The target was a CARDB domain-containing protein from Eubacteriales.

Target sequence: MIEVEDCKNYKNSIILPNPITQVASMANPLFLSLQGKYFVGYADNMEFESGNIAWAGLINPPNSGVNLFAFVWTVTNIGEAPLIARVWVNATPPSTPTKSEFVTPANTAIHPLPVPKVLLLQGNNALSEPEDGTNVYVREVNPEVTIASDENGRLIFPPGGSLIVTISYPKGTIGTGMGRVAFGWSEEKTNENRRCL

Starting binder sequence: SEVSISELVRIIFYDEAGEQAEIPARLFDDGLIQILDPDDPETAANVASLKRQLRRGHPDDEPALLRLPNGDFLALDPDGNFYLIR

Structure prediction before any mutation:
Amino acid sequence: MIEVEDCKNYKNSIILPNPITQVASMANPLFLSLQGKYFVGYADNMEFESGNIAWAGLINPPNSGVNLFAFVWTVTNIGEAPLIARVWVNATPPSTPTKSEFVTPANTAIHPLPVPKVLLLQGNNALSEPEDGTNVYVREVNPEVTIASDENGRLIFPPGGSLIVTISYPKGTIGTGMGRVAFGWSEEKTNENRRCL
Amino acid sequence: SEVSISELVRIIFYDEAGEQAEIPARLFDDGLIQILDPDDPETAANVASLKRQLRRGHPDDEPALLRLPNGDFLALDPDGNFYLIR
């Protein structure tokens, strides 16, 4: 138990206007972005041979100190045949990951620039879908189409959790597939990391 | 995991009856405001009064923002958490 007696010395006041007028409301993603808690990014060149899969995901490291809130995911089909896109919650990446460099806080006016704790990872040509977790969406994506799903922060992952999107061809399709996956997400510190010292 | 730095603050306002009220709180370096002793009846009443004033005429499912005289914002999110945005 942390006793916070030295935190009882009130050095600052937050003085509100009187009367309280001119209150604005805003959409939650904008509010999170203004706080430097909202991030965007994508995995490109997600390539797979027929019979294999490619994947991209948001992986929340076990020691991240944050909860991950997924707001949006998109899948773009760059190839010439329809793709199957599957979305997995709390699955282990099905192959050795590489890290995407195409990640930024959405609010670039904050200094220093916010750095996400969640990793955007991807892999090409994995031999199978994930063997754990739960497949919660299955979508067909035609060539030259981008599909999107607005989760609006409802997919929530504590440290150690993950959101993985896989792309593959249906059985009988021949050739090399290619796609792109993008994410929008926010991060919120867990309660365990909030103590007065 | 990294431990957040915090300081003690008082939120000072006038309640719906026009009486000066204060809410003792802890302000973290990421802007979160944690209410001290939230089950204390006076604190709970003051928190409730402030939330009603901030939410007046606005959707409950959106954050409410109040600009402060110093240019900062006091925000109330849909889950009832307060934040200071500088």

Every structure described here, and every gain, loss or neutral effect, was computed rather than measured.

## Trial 1: D79Y

The thing to know about D79Y is that it strengthened the predicted interaction with the target. The binder's D79, in a loop, had made no lasting contact. Tyrosine reached the target's F69 and hydrogen-bonded to the backbone of target G153. Its ring and hydroxyl probably suited a site offering both a nonpolar surface and a polar backbone, although contacts also shifted elsewhere. This variant became the current lead.

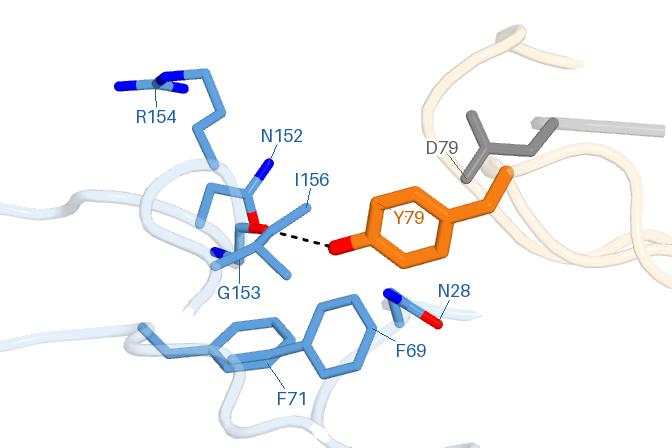
D79Y, with the old side chain in gray, the new one in orange, and target residues including F69 and G153 in blue. Only one of the repeated predictions is pictured each time, with dashes for its possible hydrogen bonds; some don't hold up in repeat predictions, and the text doesn't count them.

## Trial 2: L32F

Relative to the current lead, L32F made the design a better predicted binder. At this position in the binder's third strand, both leucine and phenylalanine lay against the target's R194. A ring can stack on arginine, but no new partner appeared and the binder's S4 lost contacts with target N193, R194 and R195, so the contacts left the gain unexplained. The mutation was carried forward with D79Y.

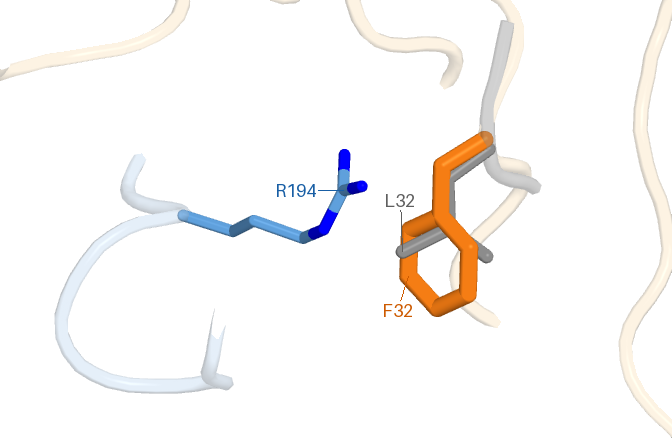
L32F beside the target's R194.

## Trial 3: L65F

Here is what L65F did to this binder: it lowered the computed affinity. L65, in the binder's fourth strand, paired its backbone with target A24 and rested against target M26 and F31. Phenylalanine kept these contacts and also pressed on A24. The larger, stiffer side chain may have crowded a space that leucine already filled well. Leucine stayed.

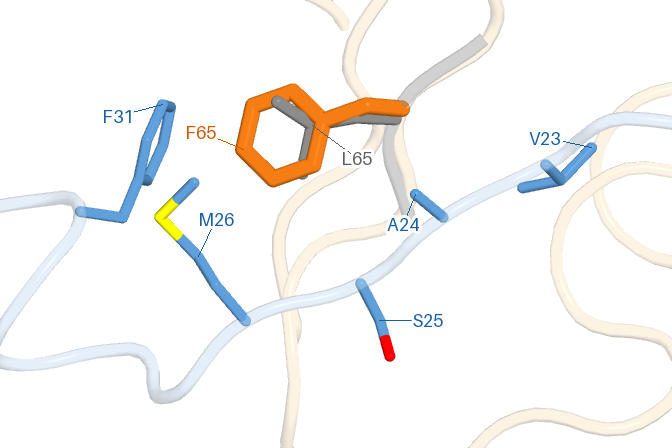
L65F with the target's A24, M26 and F31.

## Trial 4: V3S

With V3S under evaluation, the design was predicted to bind about as tightly as the current lead. V3, in the binder's N-terminal loop, leaned on the target's L197, whereas the smaller, polar serine only grazed it. That nonpolar contact apparently contributed little, and the mutation was not kept.

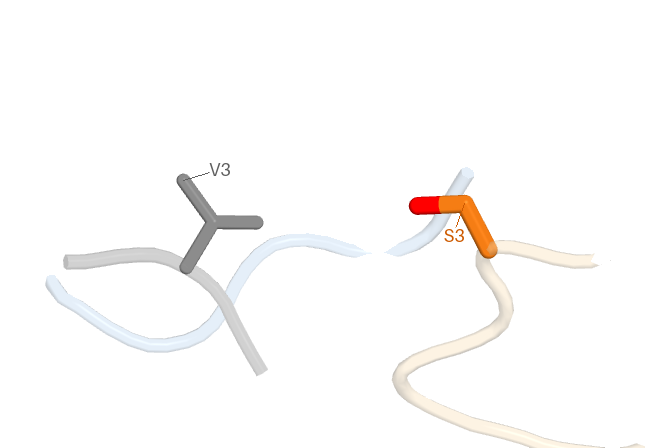
V3S, with the old binder laid onto the new pose and no target residue near enough to draw.

## Trial 5: D30I

The main point about D30I is that it greatly weakened the modelled interaction. The binder's loop residue D30 had formed a salt bridge with target R194, despite lying near the like charge of target E188. With isoleucine, the binder could not be placed reliably, so its new contacts were unknown. Losing the salt bridge and putting a nonpolar group among charges were plausible causes. Aspartate was retained.

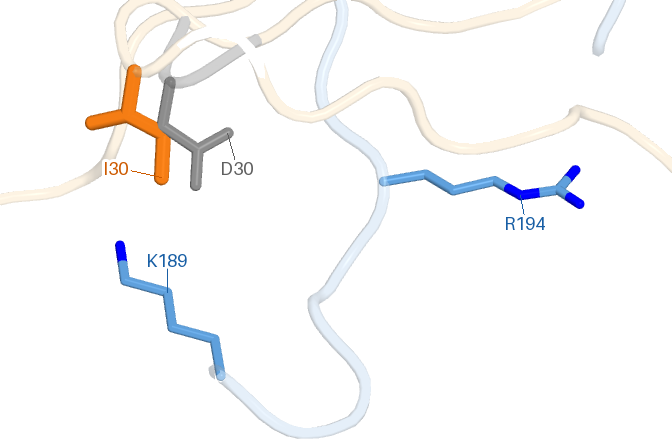
D30I with the target's K189 and R194.

## Trial 6: I5M

Compared with the current lead, I5M gave a roughly equivalent predicted binder. I5, in the binder's N-terminal loop, only brushed target L197, and the longer methionine settled against it. Together with V3S, this suggested that neither adding nor removing contact with L197 mattered much. The current lead stood.

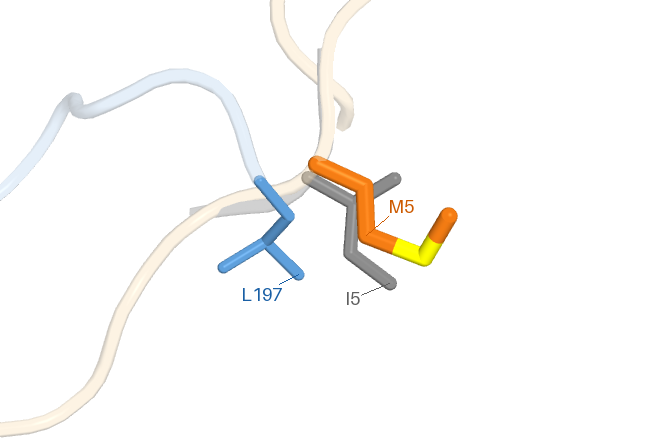
I5M next to the target's L197.

## Trial 7: H58L

What H58L did was leave the expected affinity about unchanged. The binder's loop residue H58 touched target V23, A24 and S25, hydrogen-bonding to S25 and to the backbone of V23. Leucine stayed against V23 and S25 without those bonds, and the backbone bond between binder P63 and target M26 also disappeared. Interface hydrogen bonds must compete with water, which may explain why their loss cost so little. Histidine remained.

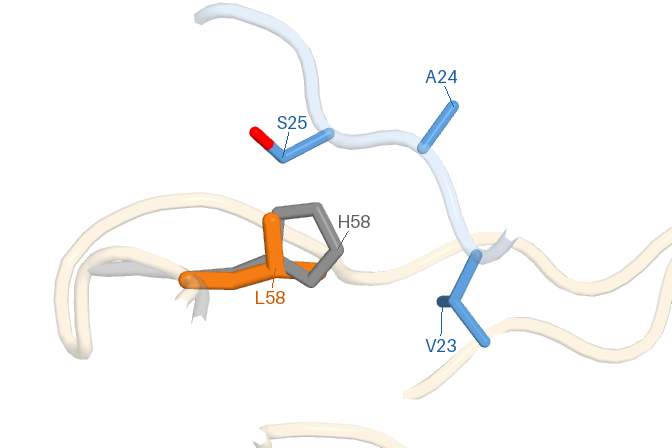
H58L alongside the target's V23, A24 and S25.

## Trial 8: I12V

Next came I12V, and the resulting design was computed to bind about as tightly as the current lead. I12, in the binder's first strand, made backbone hydrogen bonds with target I14 and L16, while its side chain met target S13 and I15. Valine lost only the contact with S13. Both residues are beta-branched and suit a strand, so the preserved pairing probably mattered more than the missing carbon. The mutation was set aside.

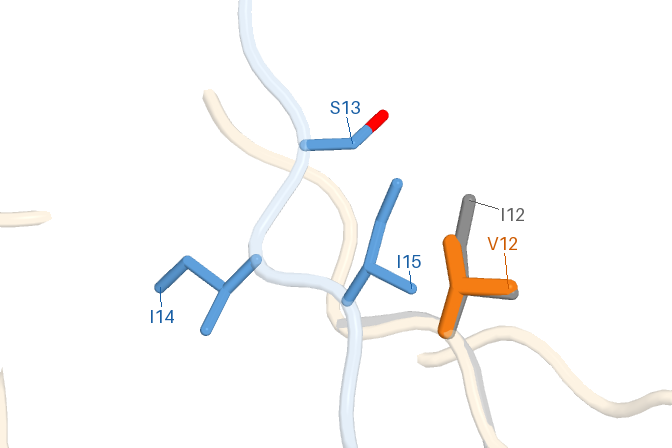
I12V with the target's S13, I14 and I15.

## Trial 9: R10T

The thing to note about R10T is that it left the predicted interaction essentially alone. Also in the binder's first strand, R10 lay against target Y10 and paired its backbone with target N12 and I14. Threonine kept the pairing, but both it and the binder's L8 lost touch with Y10. Again the backbone seemed to do the work, though threonine's preference for strands could have offset a small loss. Arginine stayed.

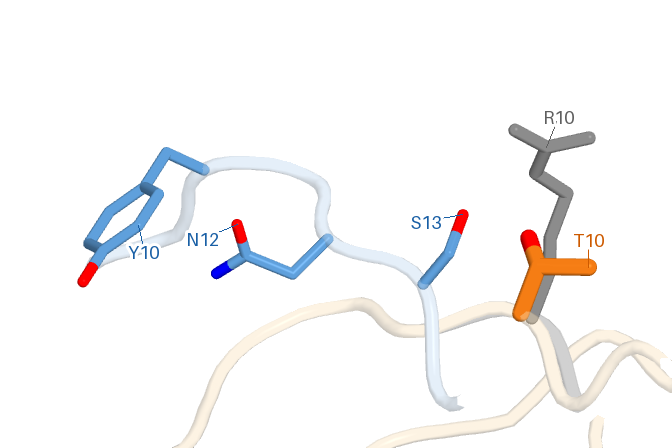
R10T near the target's Y10, N12 and S13.

## Trial 10: R26Q

Relative to the current lead, R26Q produced a binder of similar modelled strength. R26, in the binder's second strand, reached target C7 and C196, which the shorter, neutral glutamine scarcely met. Meanwhile, binder S4 gained backbone hydrogen bonds with target N193 and R195, and binder S6 bonded to the backbone of R195. Either these compensated or the cysteine contacts were worth little. The mutation was not adopted.

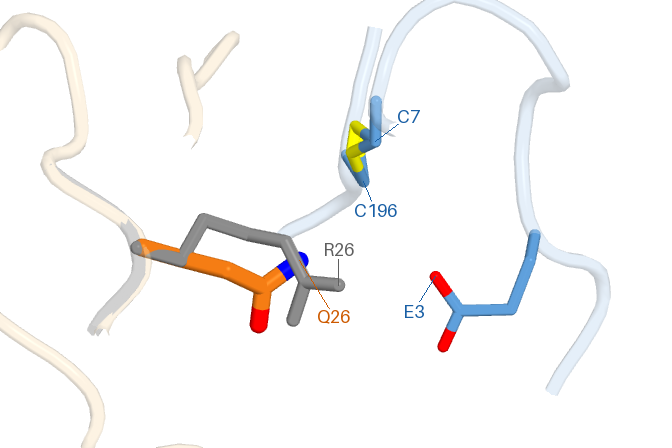
R26Q with the target's E3, C7 and C196.

## Trial 11: F28E

Here is what F28E did: it reduced the predicted affinity. F28, in the binder's second strand, lay across target R194 and R195. Glutamate kept contact with R194 and formed a salt bridge to it, but lost R195. Arginine offers a flat face and a hydrocarbon stem as well as a charge, and the ring probably used those better. Another acid may also have added little when binder D30 already paired with R194. Phenylalanine was retained.

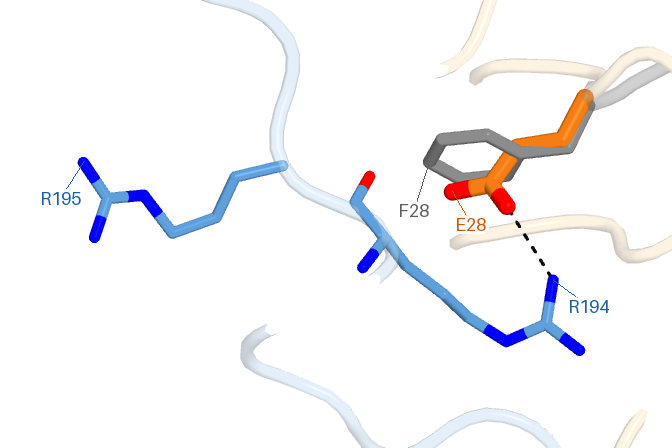
F28E beside the target's R194 and R195.

## Trial 12: A75G

When A75G was evaluated, the result was a looser predicted binder than the current lead. The methyl group of A75, in the binder's fifth strand, sat against target F31, and glycine all but lost that contact. Among other shifts, binder Y79 left target F69, and binder H58 lost its hydrogen bond to target S25. A gap beside F31, a more flexible strand, or both could account for the decline. Alanine stayed.

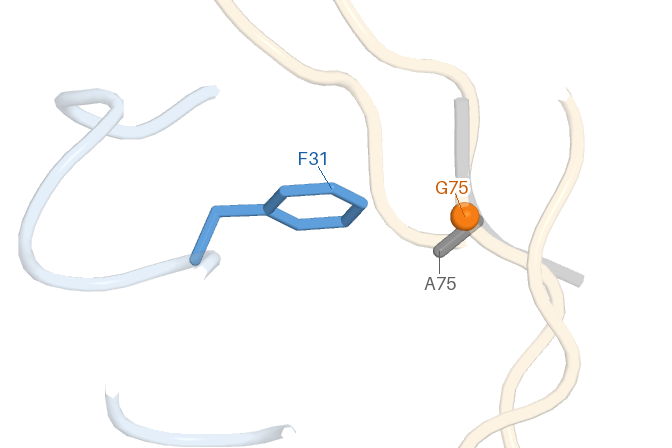
A75G next to the target's F31.

## Trial 13: P63V

The thing to know about P63V is that it strengthened the computed interaction. In the binder's fourth strand, proline and valine alike made a backbone hydrogen bond with target M26 and touched target N28 and F31, so the local contacts did not explain the gain. Elsewhere, binder Y83 regained contact with target F31 and binder L84 met target I14, while binder L66 left target V23. Valine suits a strand better than proline and may have let the sheet settle more favorably. P63V joined D79Y and L32F in the current lead.

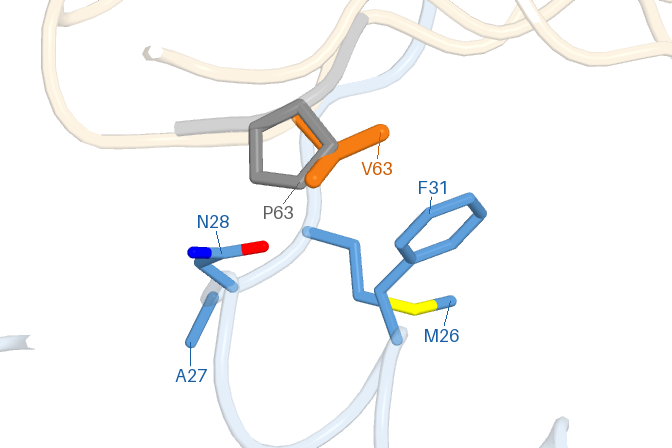
P63V with the target's M26, A27, N28 and F31.

## Trial 14: S4D

Set against the current lead, S4D made a comparable predicted binder. The binder's loop residue S4 hydrogen-bonded to target K189. Aspartate turned this into a salt bridge and added hydrogen bonds to the backbone of target R195. The cost of stripping water from a charge and ordering a chain end may have cancelled the benefit. Serine was kept.

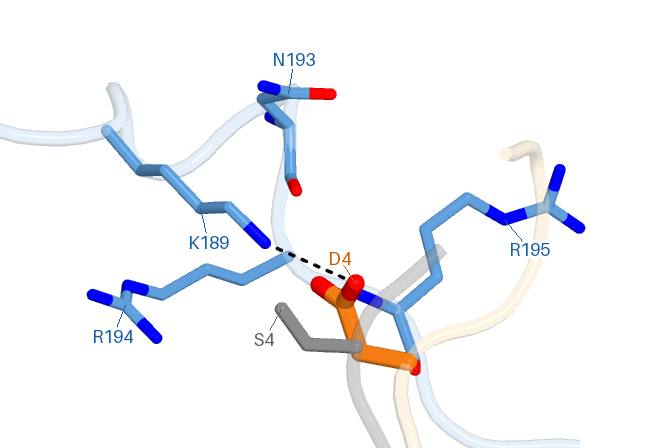
S4D near the target's K189, N193, R194 and R195.

## Trial 15: L8N

As for what L8N did, it kept the modelled affinity about level. L8, in the binder's first strand, paired its backbone with target N12. Asparagine paired with target K11 instead, hydrogen-bonded to the backbones of target C7 and K8, and touched both of them and target Y10. Binder L84, however, lost target I14. The new polar contacts apparently brought no net advantage, and the mutation was not carried forward.

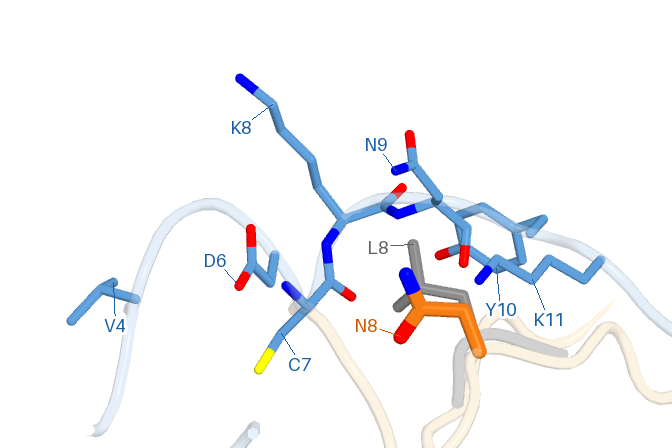
L8N with target residues including C7, K8, Y10 and K11.

## Trial 16: F32L

With F32L under evaluation, the design was expected to bind about as tightly as the current lead. Restoring leucine to the binder's third strand preserved the contact with target R194, although binder Y83 no longer nestled against target E188. The advantage of phenylalanine in trial 2 was therefore not reproduced. It may have depended on the background, which now included V63, or reflected uncertainty in the predictions. Phenylalanine remained.

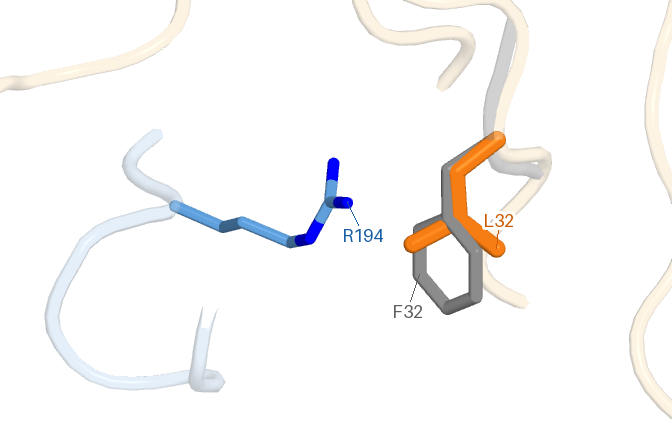
F32L beside the target's R194.

## The overall best design

The best design carried D79Y, L32F and P63V. It was predicted to bind far better than the starting binder, and its interface was modelled with confidence.

Final binder sequence: SEVSISELVRIIFYDEAGEQAEIPARLFDDGFIQILDPDDPETAANVASLKRQLRRGHPDDEVALLRLPNGDFLALDPYGNFYLIR

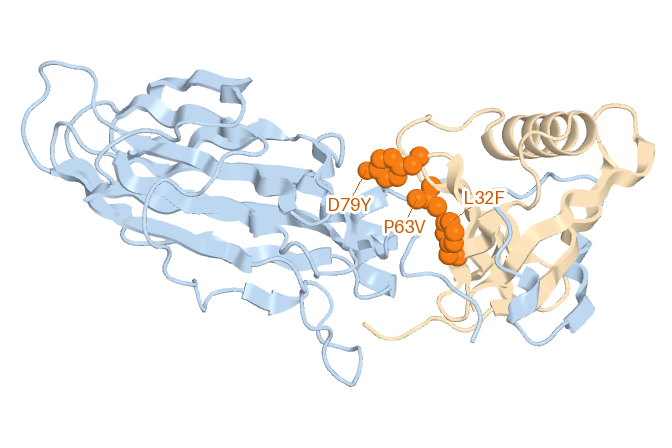
The whole final complex, with the target in pale blue, the binder in pale orange, and the side chains changed by L32F, P63V and D79Y as orange spheres.

## What this target wanted from a binder

The predictions favored a binder that paired backbones with the target, through its first strand at target N12, I14 and L16 and its fourth at target A24 and M26. Nonpolar binder residues, including V9, I11, F13, L50, L66, L68 and L74, covered target I14 and L16, though none of these was varied.

Around target M26 and F31, the preference was for nonpolar side chains of fitting size: valine at binder position 63, leucine at 65 and alanine at 75. Tyrosine at 79 extended the interface to target F69 and G153. Near target R194, the predictions favored aspartate at 30, an aromatic ring at 28 and a bulky nonpolar residue at 32, where phenylalanine's edge over leucine was uncertain.

The predictions argued against extra bulk at binder position 65, glycine at 75, proline at 63, glutamate at 28 and, most strongly, isoleucine at 30. Positions 3, 4, 5, 8, 10, 12, 26 and 58 tolerated the mutations tried, and added contacts there did not raise the predicted affinity.